# Antibody substitutions against a Streptomyces cupredoxin domain-containing protein

The target is a cupredoxin domain-containing protein from Streptomyces, shown here as one chain: MALGATVALLLATACADGDNEPATSPSPTETGSITMEDFAFSPANPEVRPGEKITVANKDSAPHTVTATEGDAFDTGNISGGDSGTFTAPSQAGRYAFVCTLHPNMTGTLVVR

The starting design is an antibody Fv, with a heavy chain (HC) and a light chain (LC), each numbered sequentially along the sequence shown: VH: QVQLVQSGAEVKKPGSSVKVSCKASGGSFSNSFVSWVRQAPGQGLEWMGGILPILGMTNYAQKFQGRVTITADESTSTAYMELSSLRSEDTAVYYCARSPPGRNTGFAIWGQGTMVTVSS VL: DIQMTQSPSTLSASVGDRVTITCRASRDIYGTLAWYQQKPGKAPKLLIYLAKKLQSGVPSRFSGSGSGTEFTLTISSLQPDDFATYYCQQSNDPYPYTFGGGTKVEIK

Modelled complex:
């Protein structure tokens, strides 16, 4: 899946201190990760860095995807029950809605900052 | 508390269209998949279609494809269902219903229902 | 489409009885089964979701069980307020979501 890009090269603030990540020590343990359980994403609004590799663990028995809803920004494809997959966060800061294409009520937002 | 309030009962002639509204209050609208479910008198429940408002993503049951249009207006937190080419067998109570935001867990919240009667 | 077969279509029971309603899916739905109660003139009310989880505000005499294609709703001690029609519904395949045909529970 091709990754979409925006023109803006900004580090977006997601919380009180999200805008200064390059100026502070890296969040030491915040490798991006998403858990899929009970037909929901956790966290529902994951915050990640541009270009970060995100690990997705499927704890349900049903297959799930993490699929950007616009453009080709990211798509894990089917992750079988009990398996894990990965995708790469977009290089442009912004908010990227995503869904499980197999279960469209199952939604989240990737916050790239 | 989240509530879904639907528009009032309609009496329609065969061949016409009906548009039923479903206004959400007291909670998130945009990230909740809103479904339309109908029930003919004395019959069971039949899912017609739905929309995820934040994405504009719609799904329709094949039986209604081409006759049903579901839309949402985020600024008013209102979903709409329009059914065209009405027939007498479309006489039913039409419900809007939704699951909790972002989760595929069943329809926790239902509108009060809108009776649509199709008769000559 | 996933067909949902619900049985029985009608049952009669006395207050205090244990009541069991069954629902069979035509293929695996990965536990995405909901149970609803509907009283005449009212919208359905969610009782159980994800086959086994009790919806907030629903009395604990209601429980759900099952996996794969076979599911049950149990009312451990039937109360007068439980006179209603009950529907199961799968949400594994939203094209379309499908409901069982209903089970009318009549209080003797």
């Amino acid at each position: 899946m091709a990754l979409g890009a925006t023109v803006a090269l900004l580090l977006a603030t997601a919380c009180a201190d999200g805008d200064n990540e390059p100026a502070t020590s890296p969040s030491p343990t915040e490798t991006g990760s998403i858990t899929m359980e009970d037909f929901a994403f956790s966290p529902a609004n994951p915050e990640v860095r541009p270009g970060e590799k995100i690990t997705v663990a499927n704890k349900d028995s049903a297959p799930h995807t993490v699929t950007a809803t616009e453009g080709d920004a990211f798509d894990t494809g089917n992750i079988s029950g009990g398996d894990s997959g990965t995708f790469t966060a977009p290089s442009q800061a912004g908010r990227y809605a995503f869904v499980c294409t197999l279960h469209p009520n199952m939604t989240g937002t990737l916050v790239v900052r | 508390q989240v509530q879904l309030v639907q528009s009032g009962a309609e009496v329609k002639k065969p061949g016409s269209s009906v548009k039923v509204s479903c206004k959400a209050s007291g909670g998130s609208f945009s990230n909740s998949f809103v479904s339309w479910v109908r029930q003919a008198p004395g019959q069971g429940l039949e899912w017609m279609g739905g929309i995820l408002p934040i994405l504009g993503m719609t799904n329709y049951a094949q039986k209604f494809q081409g006759r049903v249009t579901i839309t949402a207006d985020e600024s008013t937190s209102t979903a709409y269902m329009e059914l065209s080419s009405l027939r007498s067998e479309d006489t039913a109570v039409y419900y809007c219903a939704r699951s909790p935001p972002g989760r595929n867990t069943g329809f926790a919240i239902w509108g009060q229902g809108t009776m649509v009667t199709v008769s000559s | 489409d996933i067909q949902m077969t619900q049985s029985p279509s009608t049952l009669s029971a006395s207050v205090g009885d244990r009541v069991t309603i069954t629902c069979r899916a035509s293929r695996d739905i990965y536990g995405t089964l909901a149970w609803y109660q509907q009283k005449p003139g009212k919208a359905p009310k969610l009782l159980i979701y994800l086959a086994k989880k009790l919806q907030s505000g629903v009395p604990s005499r209601f429980s759900g069980s099952g996996s794969g294609t076979e599911f049950t709703l149990t009312i451990s001690s039937l109360q007068p307020d439980d006179f209603a029609t009950y529907y199961c519904q799968q949400s594994n395949d939203p094209y379309p979501y499908t409901f069982g045909g209903g089970t009318k529970v009549e209080i003797k």

Every structure and every outcome described below is a computational prediction; none of it was measured in an assay.

Step 1. The first substitutions are HC N59F/T105S, one in CDR-H2 and one in CDR-H3, and together they are predicted to be advantageous. In the starting design, N59 only grazes the target's P104, and T105 sits just within reach of the target's D38. F59 now packs against P104, while S105 has no steady contact with the target. A plausible reason is that a large aromatic side chain offers a proline more nonpolar surface than asparagine does, though the pair was tested only together. Both substitutions are carried forward.

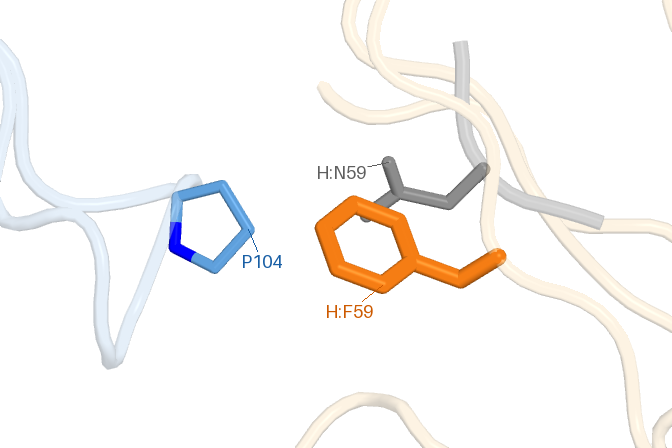
HC N59F beside the target's P104, with the old side chain in gray, the new one in orange and the target in blue. Throughout, dashed lines are the polar contacts of just the one model drawn; the text follows the consensus of the predictions, so the two can differ.

Step 2. Next come HC N31L/F33L/T58A/F59N, which change two residues in CDR-H1 and two in CDR-H2, and return position 59 to its original asparagine. Predicted binding is much stronger. N31 makes only slight contact with the target's T107 beforehand, whereas L31 packs against it. L33 keeps the packing on the target's N105 that F33 had. Position 58 touches nothing on the target before or after, and N59 gives up the contact with P104. Elsewhere, HC I54 now packs on the target's T69. The gain may come from added nonpolar contact around the two threonines, but the four changes cannot be separated. All four join the best design so far.

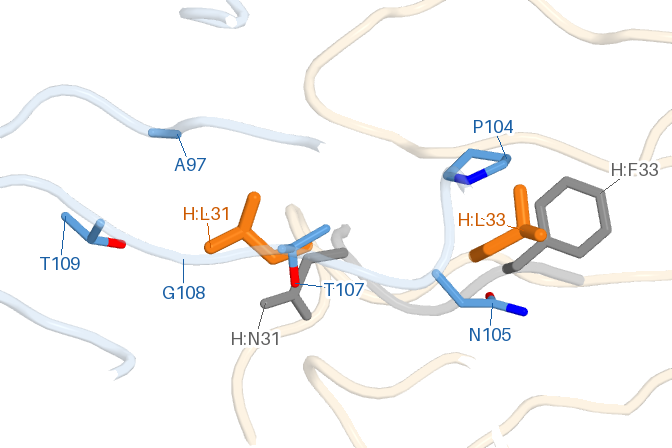
HC N31L and F33L near the target's A97, P104, N105, T107, G108 and T109.

Step 3. A single substitution in CDR-L1, LC Y30M, is predicted to be deleterious. Y30 packs on the target's S61 and A62. M30 still packs on A62 but no longer on S61, and the hydrogen bond between LC N92 and the target's H103 disappears as well. Methionine is nonpolar but lacks the broad aromatic ring of tyrosine, which probably covers this small-residue loop better. Y30 stays.

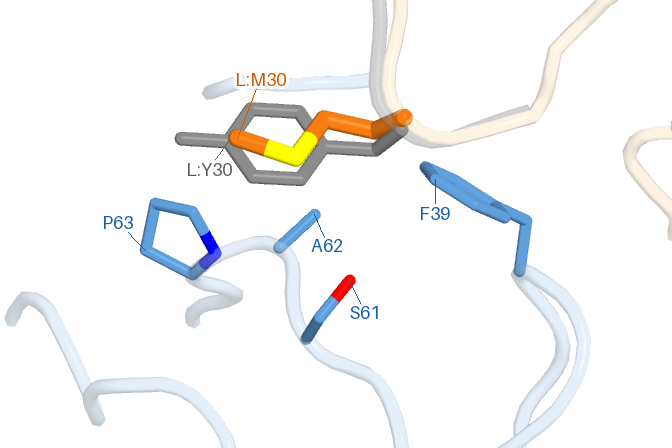
LC Y30M next to the target's F39, S61, A62 and P63.

Step 4. In CDR-L3, LC Y95G is tried alone, and predicted binding is weaker. Y95 packs on the target's P104, and glycine, having no side chain, cannot replace that contact. The hydrogen bonds from LC N92 to H103 and from LC Y97 to N105 are lost too. The heavy chain gains some contacts in exchange: L52 packs on P104, the G102 backbone hydrogen-bonds to T107, and N104 hydrogen-bonds to N105. These evidently do not make up for the missing ring, and Y95 is kept.

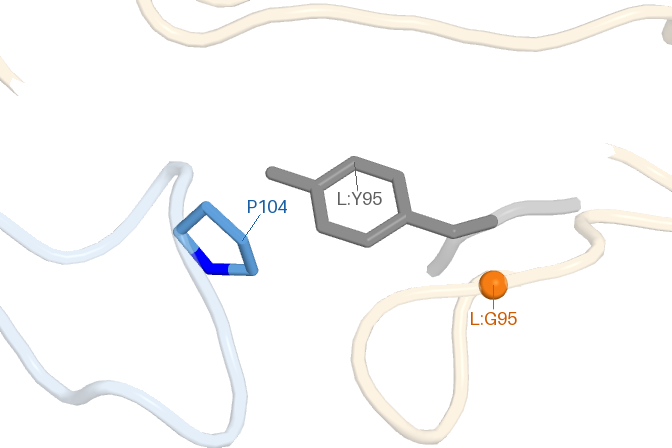
LC Y95G at the target's P104.

Step 5. This step combines HC L33R/I54P/L55Q with LC Y30L, and the set is predicted to be strongly damaging. In the best design so far, L33 packs on the target's N105, I54 and L55 both pack on T69, and Y30 covers S61 and A62. With the substitutions in place, the model gives no dependable placement of the antibody on the target, so the new contacts cannot be read. One likely factor is that a charged arginine and a polar glutamine replace nonpolar leucines, but no single change can be blamed. None is retained.

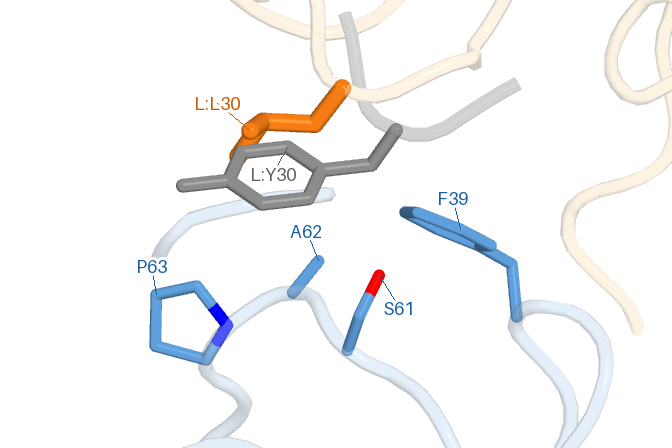
LC Y30L near the target's F39, S61, A62 and P63.

Step 6. HC I54H/N104T pairs a change in CDR-H2 with one in CDR-H3, and predicted binding is much weaker. I54 packs on the target's T69, and H54 has no steady contact. N104 shares a backbone-to-backbone hydrogen bond with F39 and packs on F39 and H103. T104 instead bonds to the F39 backbone through its side chain, and its packing moves to N105. The whole antibody shifts, and HC L31 and R103 lose their packing on T107 and A40. Histidine is more polar than isoleucine, which may suit the T69 contact poorly, though the two changes are not separated. The best design so far is unchanged.

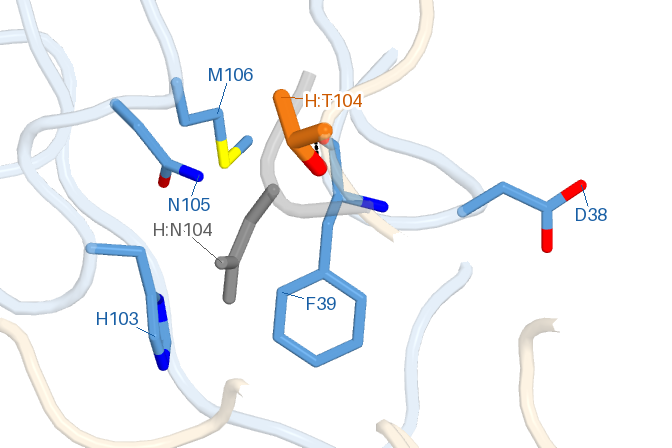
HC N104T around the target's D38, F39, H103, N105 and M106.

Step 7. Four substitutions in the two third CDR loops, HC S99D/G106P and LC P94K/Y95F, are predicted to be highly deleterious together. D99 gains a hydrogen bond to the target's N105, where S99 had only marginal contact, and F95 still packs on P104 as Y95 did. K94, however, leaves P104 and reaches only the edge of L102. HC R103 and N104 also lose their backbone-to-backbone bonds with N105 and F39. Exchanging a nonpolar proline for a charged lysine at a proline contact is a plausible part of the problem. HC position 106 touches no target residue either way. All four are dropped.

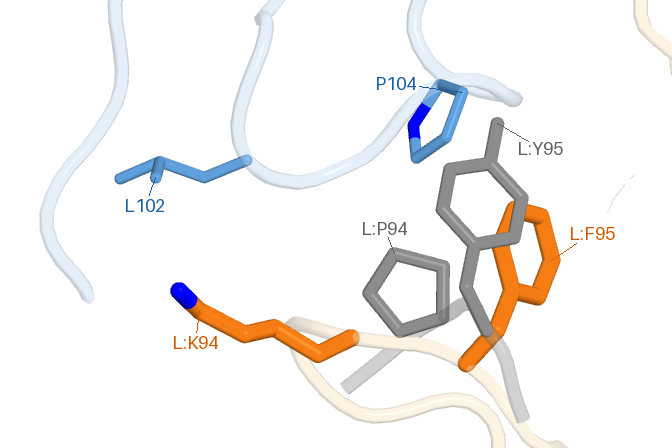
LC P94K and Y95F beside the target's L102 and P104.

Step 8. HC M57L/P101S, in CDR-H2 and CDR-H3, is predicted to be neutral. Neither M57 nor P101 has a steady contact with the target in the best design so far, and neither L57 nor S101 acquires one. With no contact made or broken at either position, a flat result is unsurprising. Without a gain, the pair is not carried forward.

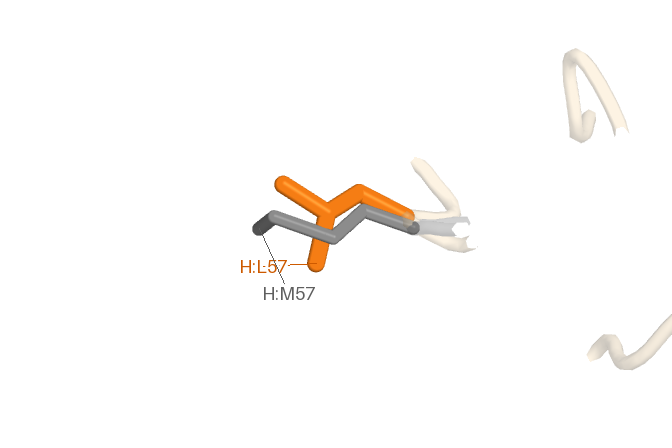
HC M57L, with no target residue close enough to be drawn.

Step 9. HC L33Y/R103T and LC K53L/P94W are introduced together, and predicted binding falls sharply. Y33 packs on the target's P104 and adds a backbone hydrogen bond to N105. T103 keeps the backbone-to-backbone bond with N105, but it loses the R103 side chain's hydrogen bond to the D38 backbone and its packing on A40. L53 forfeits the salt bridge that K53 makes with D38, and W94 no longer packs on P104. Removing two positive charges near an acidic aspartate probably hurts, although the set does not isolate this. The earlier residues remain.

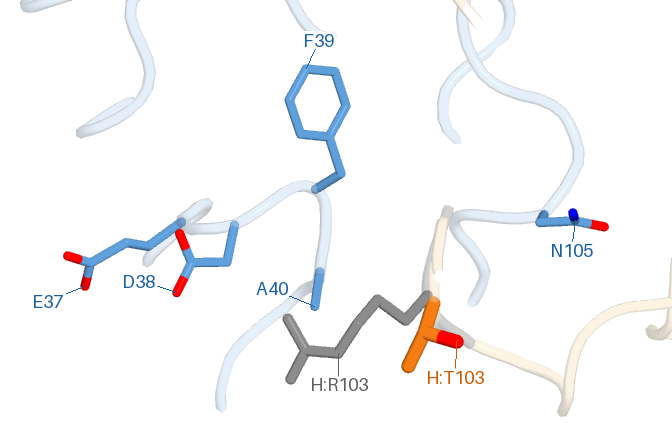
HC R103T near the target's E37, D38, F39, A40 and N105.

Step 10. The light-chain pair LC L50F/Y97H is predicted to be strongly damaging. F50, in CDR-L2, packs on the target's D38 and F39 just as L50 does. In CDR-L3, Y97 hydrogen-bonds to N105, while H97 makes only slight contact there, and the bond from LC N92 to H103 is also lost. HC N104 gains a hydrogen bond and packing on N105, and LC P94 packs on L102. The lost polar contacts may contribute, but they do not clearly account for so large a drop. Neither substitution is kept.

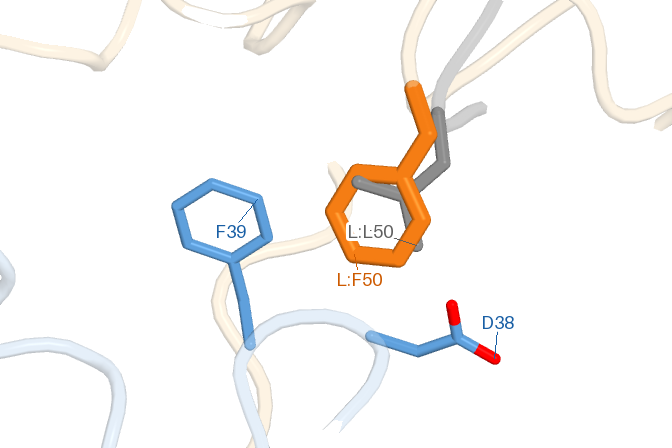
LC L50F against the target's D38 and F39.

Step 11. HC L52I, a lone change in CDR-H2, is predicted to be deleterious. L52 sits lightly against the target's V99 and P104, and I52 actually packs on P104. Yet HC I54 stops packing on T69, and LC Y97 loses its hydrogen bond to N105. Leucine and isoleucine match in size and polarity but differ in shape, so the fit of neighboring residues may be what suffers. L52 stays.

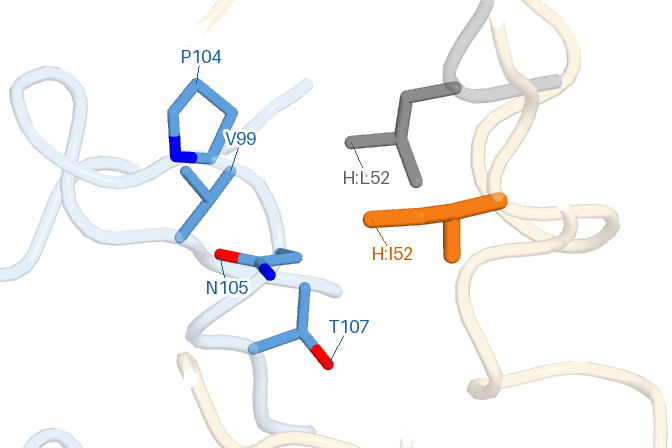
HC L52I near the target's V99, P104, N105 and T107.

Step 12. HC R103N joins LC T32I/L50N/Y95F, and predicted binding is far weaker. N103 still packs on the target's A40 but loses both of R103's hydrogen bonds, to the D38 backbone and to N105. I32 packs on F39 and H103, a little more than T32 did, and F95 holds its place on P104. N50 barely meets D38 and F39, where L50 packs firmly. Polar asparagine is a weaker partner than leucine for the aromatic F39, which may be one cause among several. All four are set aside.

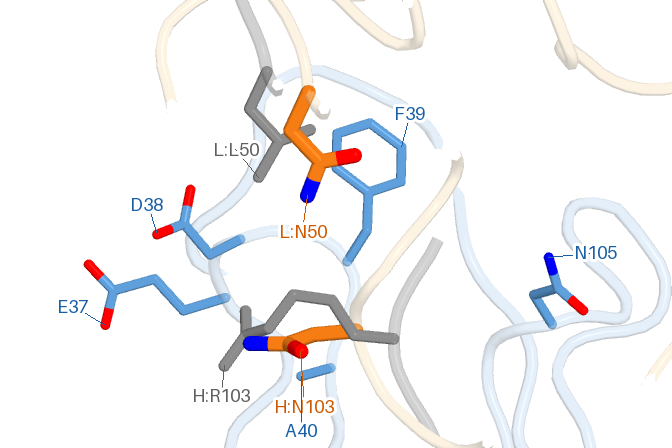
HC R103N and LC L50N around the target's E37, D38, F39, A40 and N105.

Step 13. Two neighbors in CDR-H3 change in HC R103K/N104T, and the pair is predicted to be severely damaging. R103 and N104 between them bond to D38, F39 and N105 and pack on A40, F39 and H103. K103 and T104 only skim F39 and N105. The light-chain hydrogen bonds from N92 to H103 and from Y97 to N105 go as well. Lysine keeps the positive charge of arginine, so charge alone does not seem sufficient here. R103 and N104 are retained.

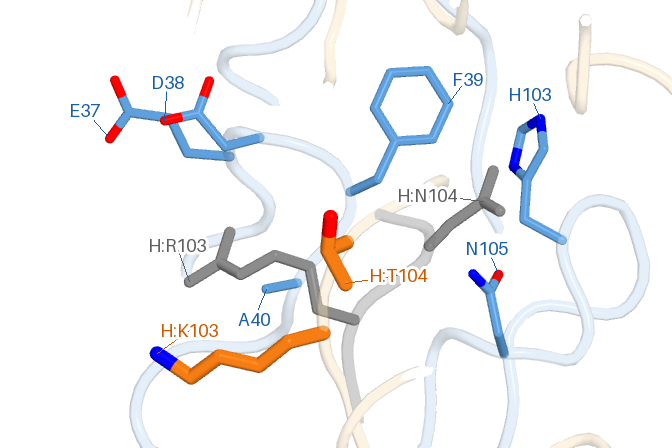
HC N104T and R103K near the target's E37, D38, F39, A40, H103 and N105.

Step 14. HC G102R/LC Y97I is likewise predicted to be strongly deleterious. G102 lies lightly against several target residues, from F39 to T107. R102 gains much more: packing on A44 and G108, a hydrogen bond to N45, and backbone bonds to N105 and T107. I97, by contrast, loses the hydrogen bond of Y97 to N105, and LC N92 loses its bond to H103. Isoleucine's nonpolar side chain cannot form such a bond, but the extra contacts of R102 leave the size of the drop unexplained. Both substitutions are discarded.

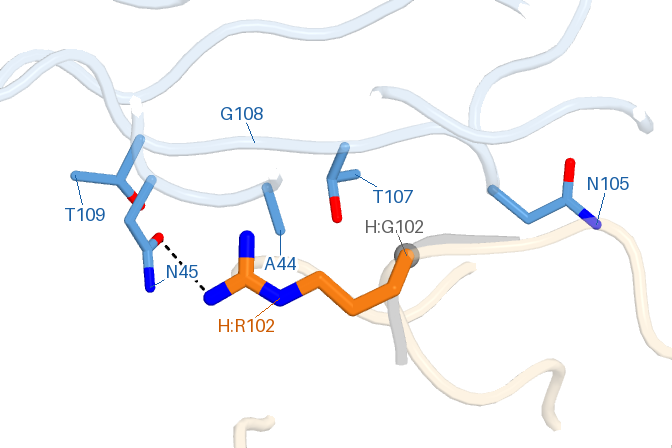
HC G102R beside the target's A44, N45, N105, T107, G108 and T109.

Step 15. HC M57R, alone in CDR-H2, is predicted to be beneficial. Neither M57 nor R57 has a steady contact with the target. The one recorded gain is elsewhere, a hydrogen bond from the HC G102 backbone to T107. The contacts do not show how position 57 would bring this about, so the improvement is largely unexplained. R57 is carried forward.

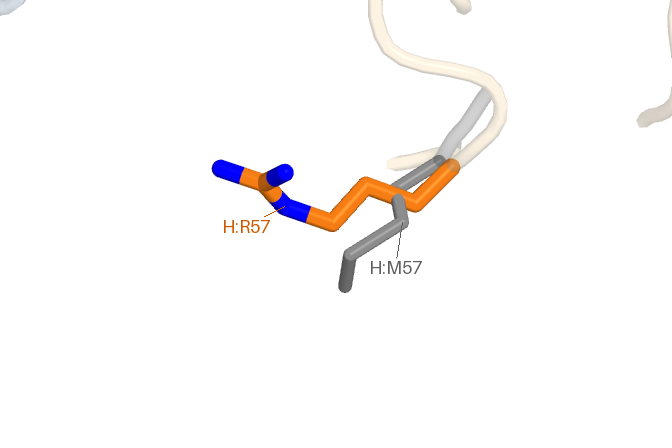
HC M57R, with no target residue close enough to be drawn.

The design from step 15 is the overall best, and its predicted binding is far stronger than that of the starting design. It differs from the start by HC N31L/F33L/M57R/T58A/T105S: VH: QVQLVQSGAEVKKPGSSVKVSCKASGGSFSLSLVSWVRQAPGQGLEWMGGILPILGRANYAQKFQGRVTITADESTSTAYMELSSLRSEDTAVYYCARSPPGRNSGFAIWGQGTMVTVSS VL: DIQMTQSPSTLSASVGDRVTITCRASRDIYGTLAWYQQKPGKAPKLLIYLAKKLQSGVPSRFSGSGSGTEFTLTISSLQPDDFATYYCQQSNDPYPYTFGGGTKVEIK

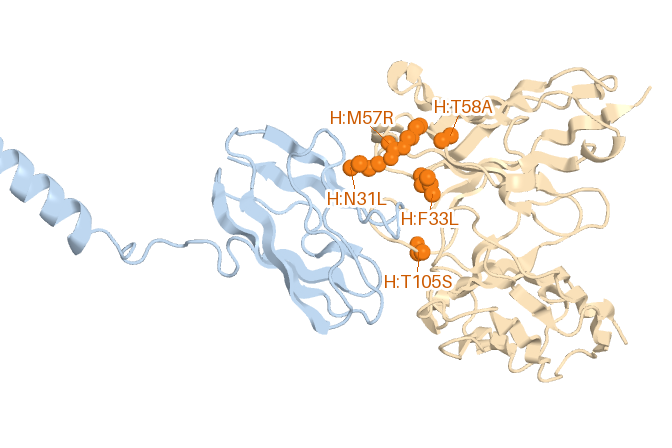
The whole final complex, with the target in pale blue, the binder in pale orange and the side chains that differ from the start as orange spheres.

What this target wants from a binder, as far as the predictions go, is a mostly nonpolar surface with a few well-placed polar contacts. On the heavy chain, they favor leucine at 31 and 33, against T107 and N105, and nonpolar side chains at 54 and 55, against T69. Leucine at 52 is preferred to isoleucine, a result from a single change. In CDR-H3, R103 and N104 link to D38, F39 and N105, and every set that alters either one fares much worse, though never with one changed alone.

On the light chain, single changes support tyrosine at 30, over S61 and A62, and an aromatic ring at 95, on P104. Phenylalanine keeps the contact at 95, but its own effect is unknown. The combined sets also lean toward leucine at 50, lysine at 53 facing D38, proline at 94 on P104 and tyrosine at 97 bonded to N105. What to avoid, more tentatively, is polar or charged replacements at the nonpolar contacts and the loss of R103 or K53 near D38. New contacts are no guarantee of a gain, and position 57 shows that a residue away from the target can still matter.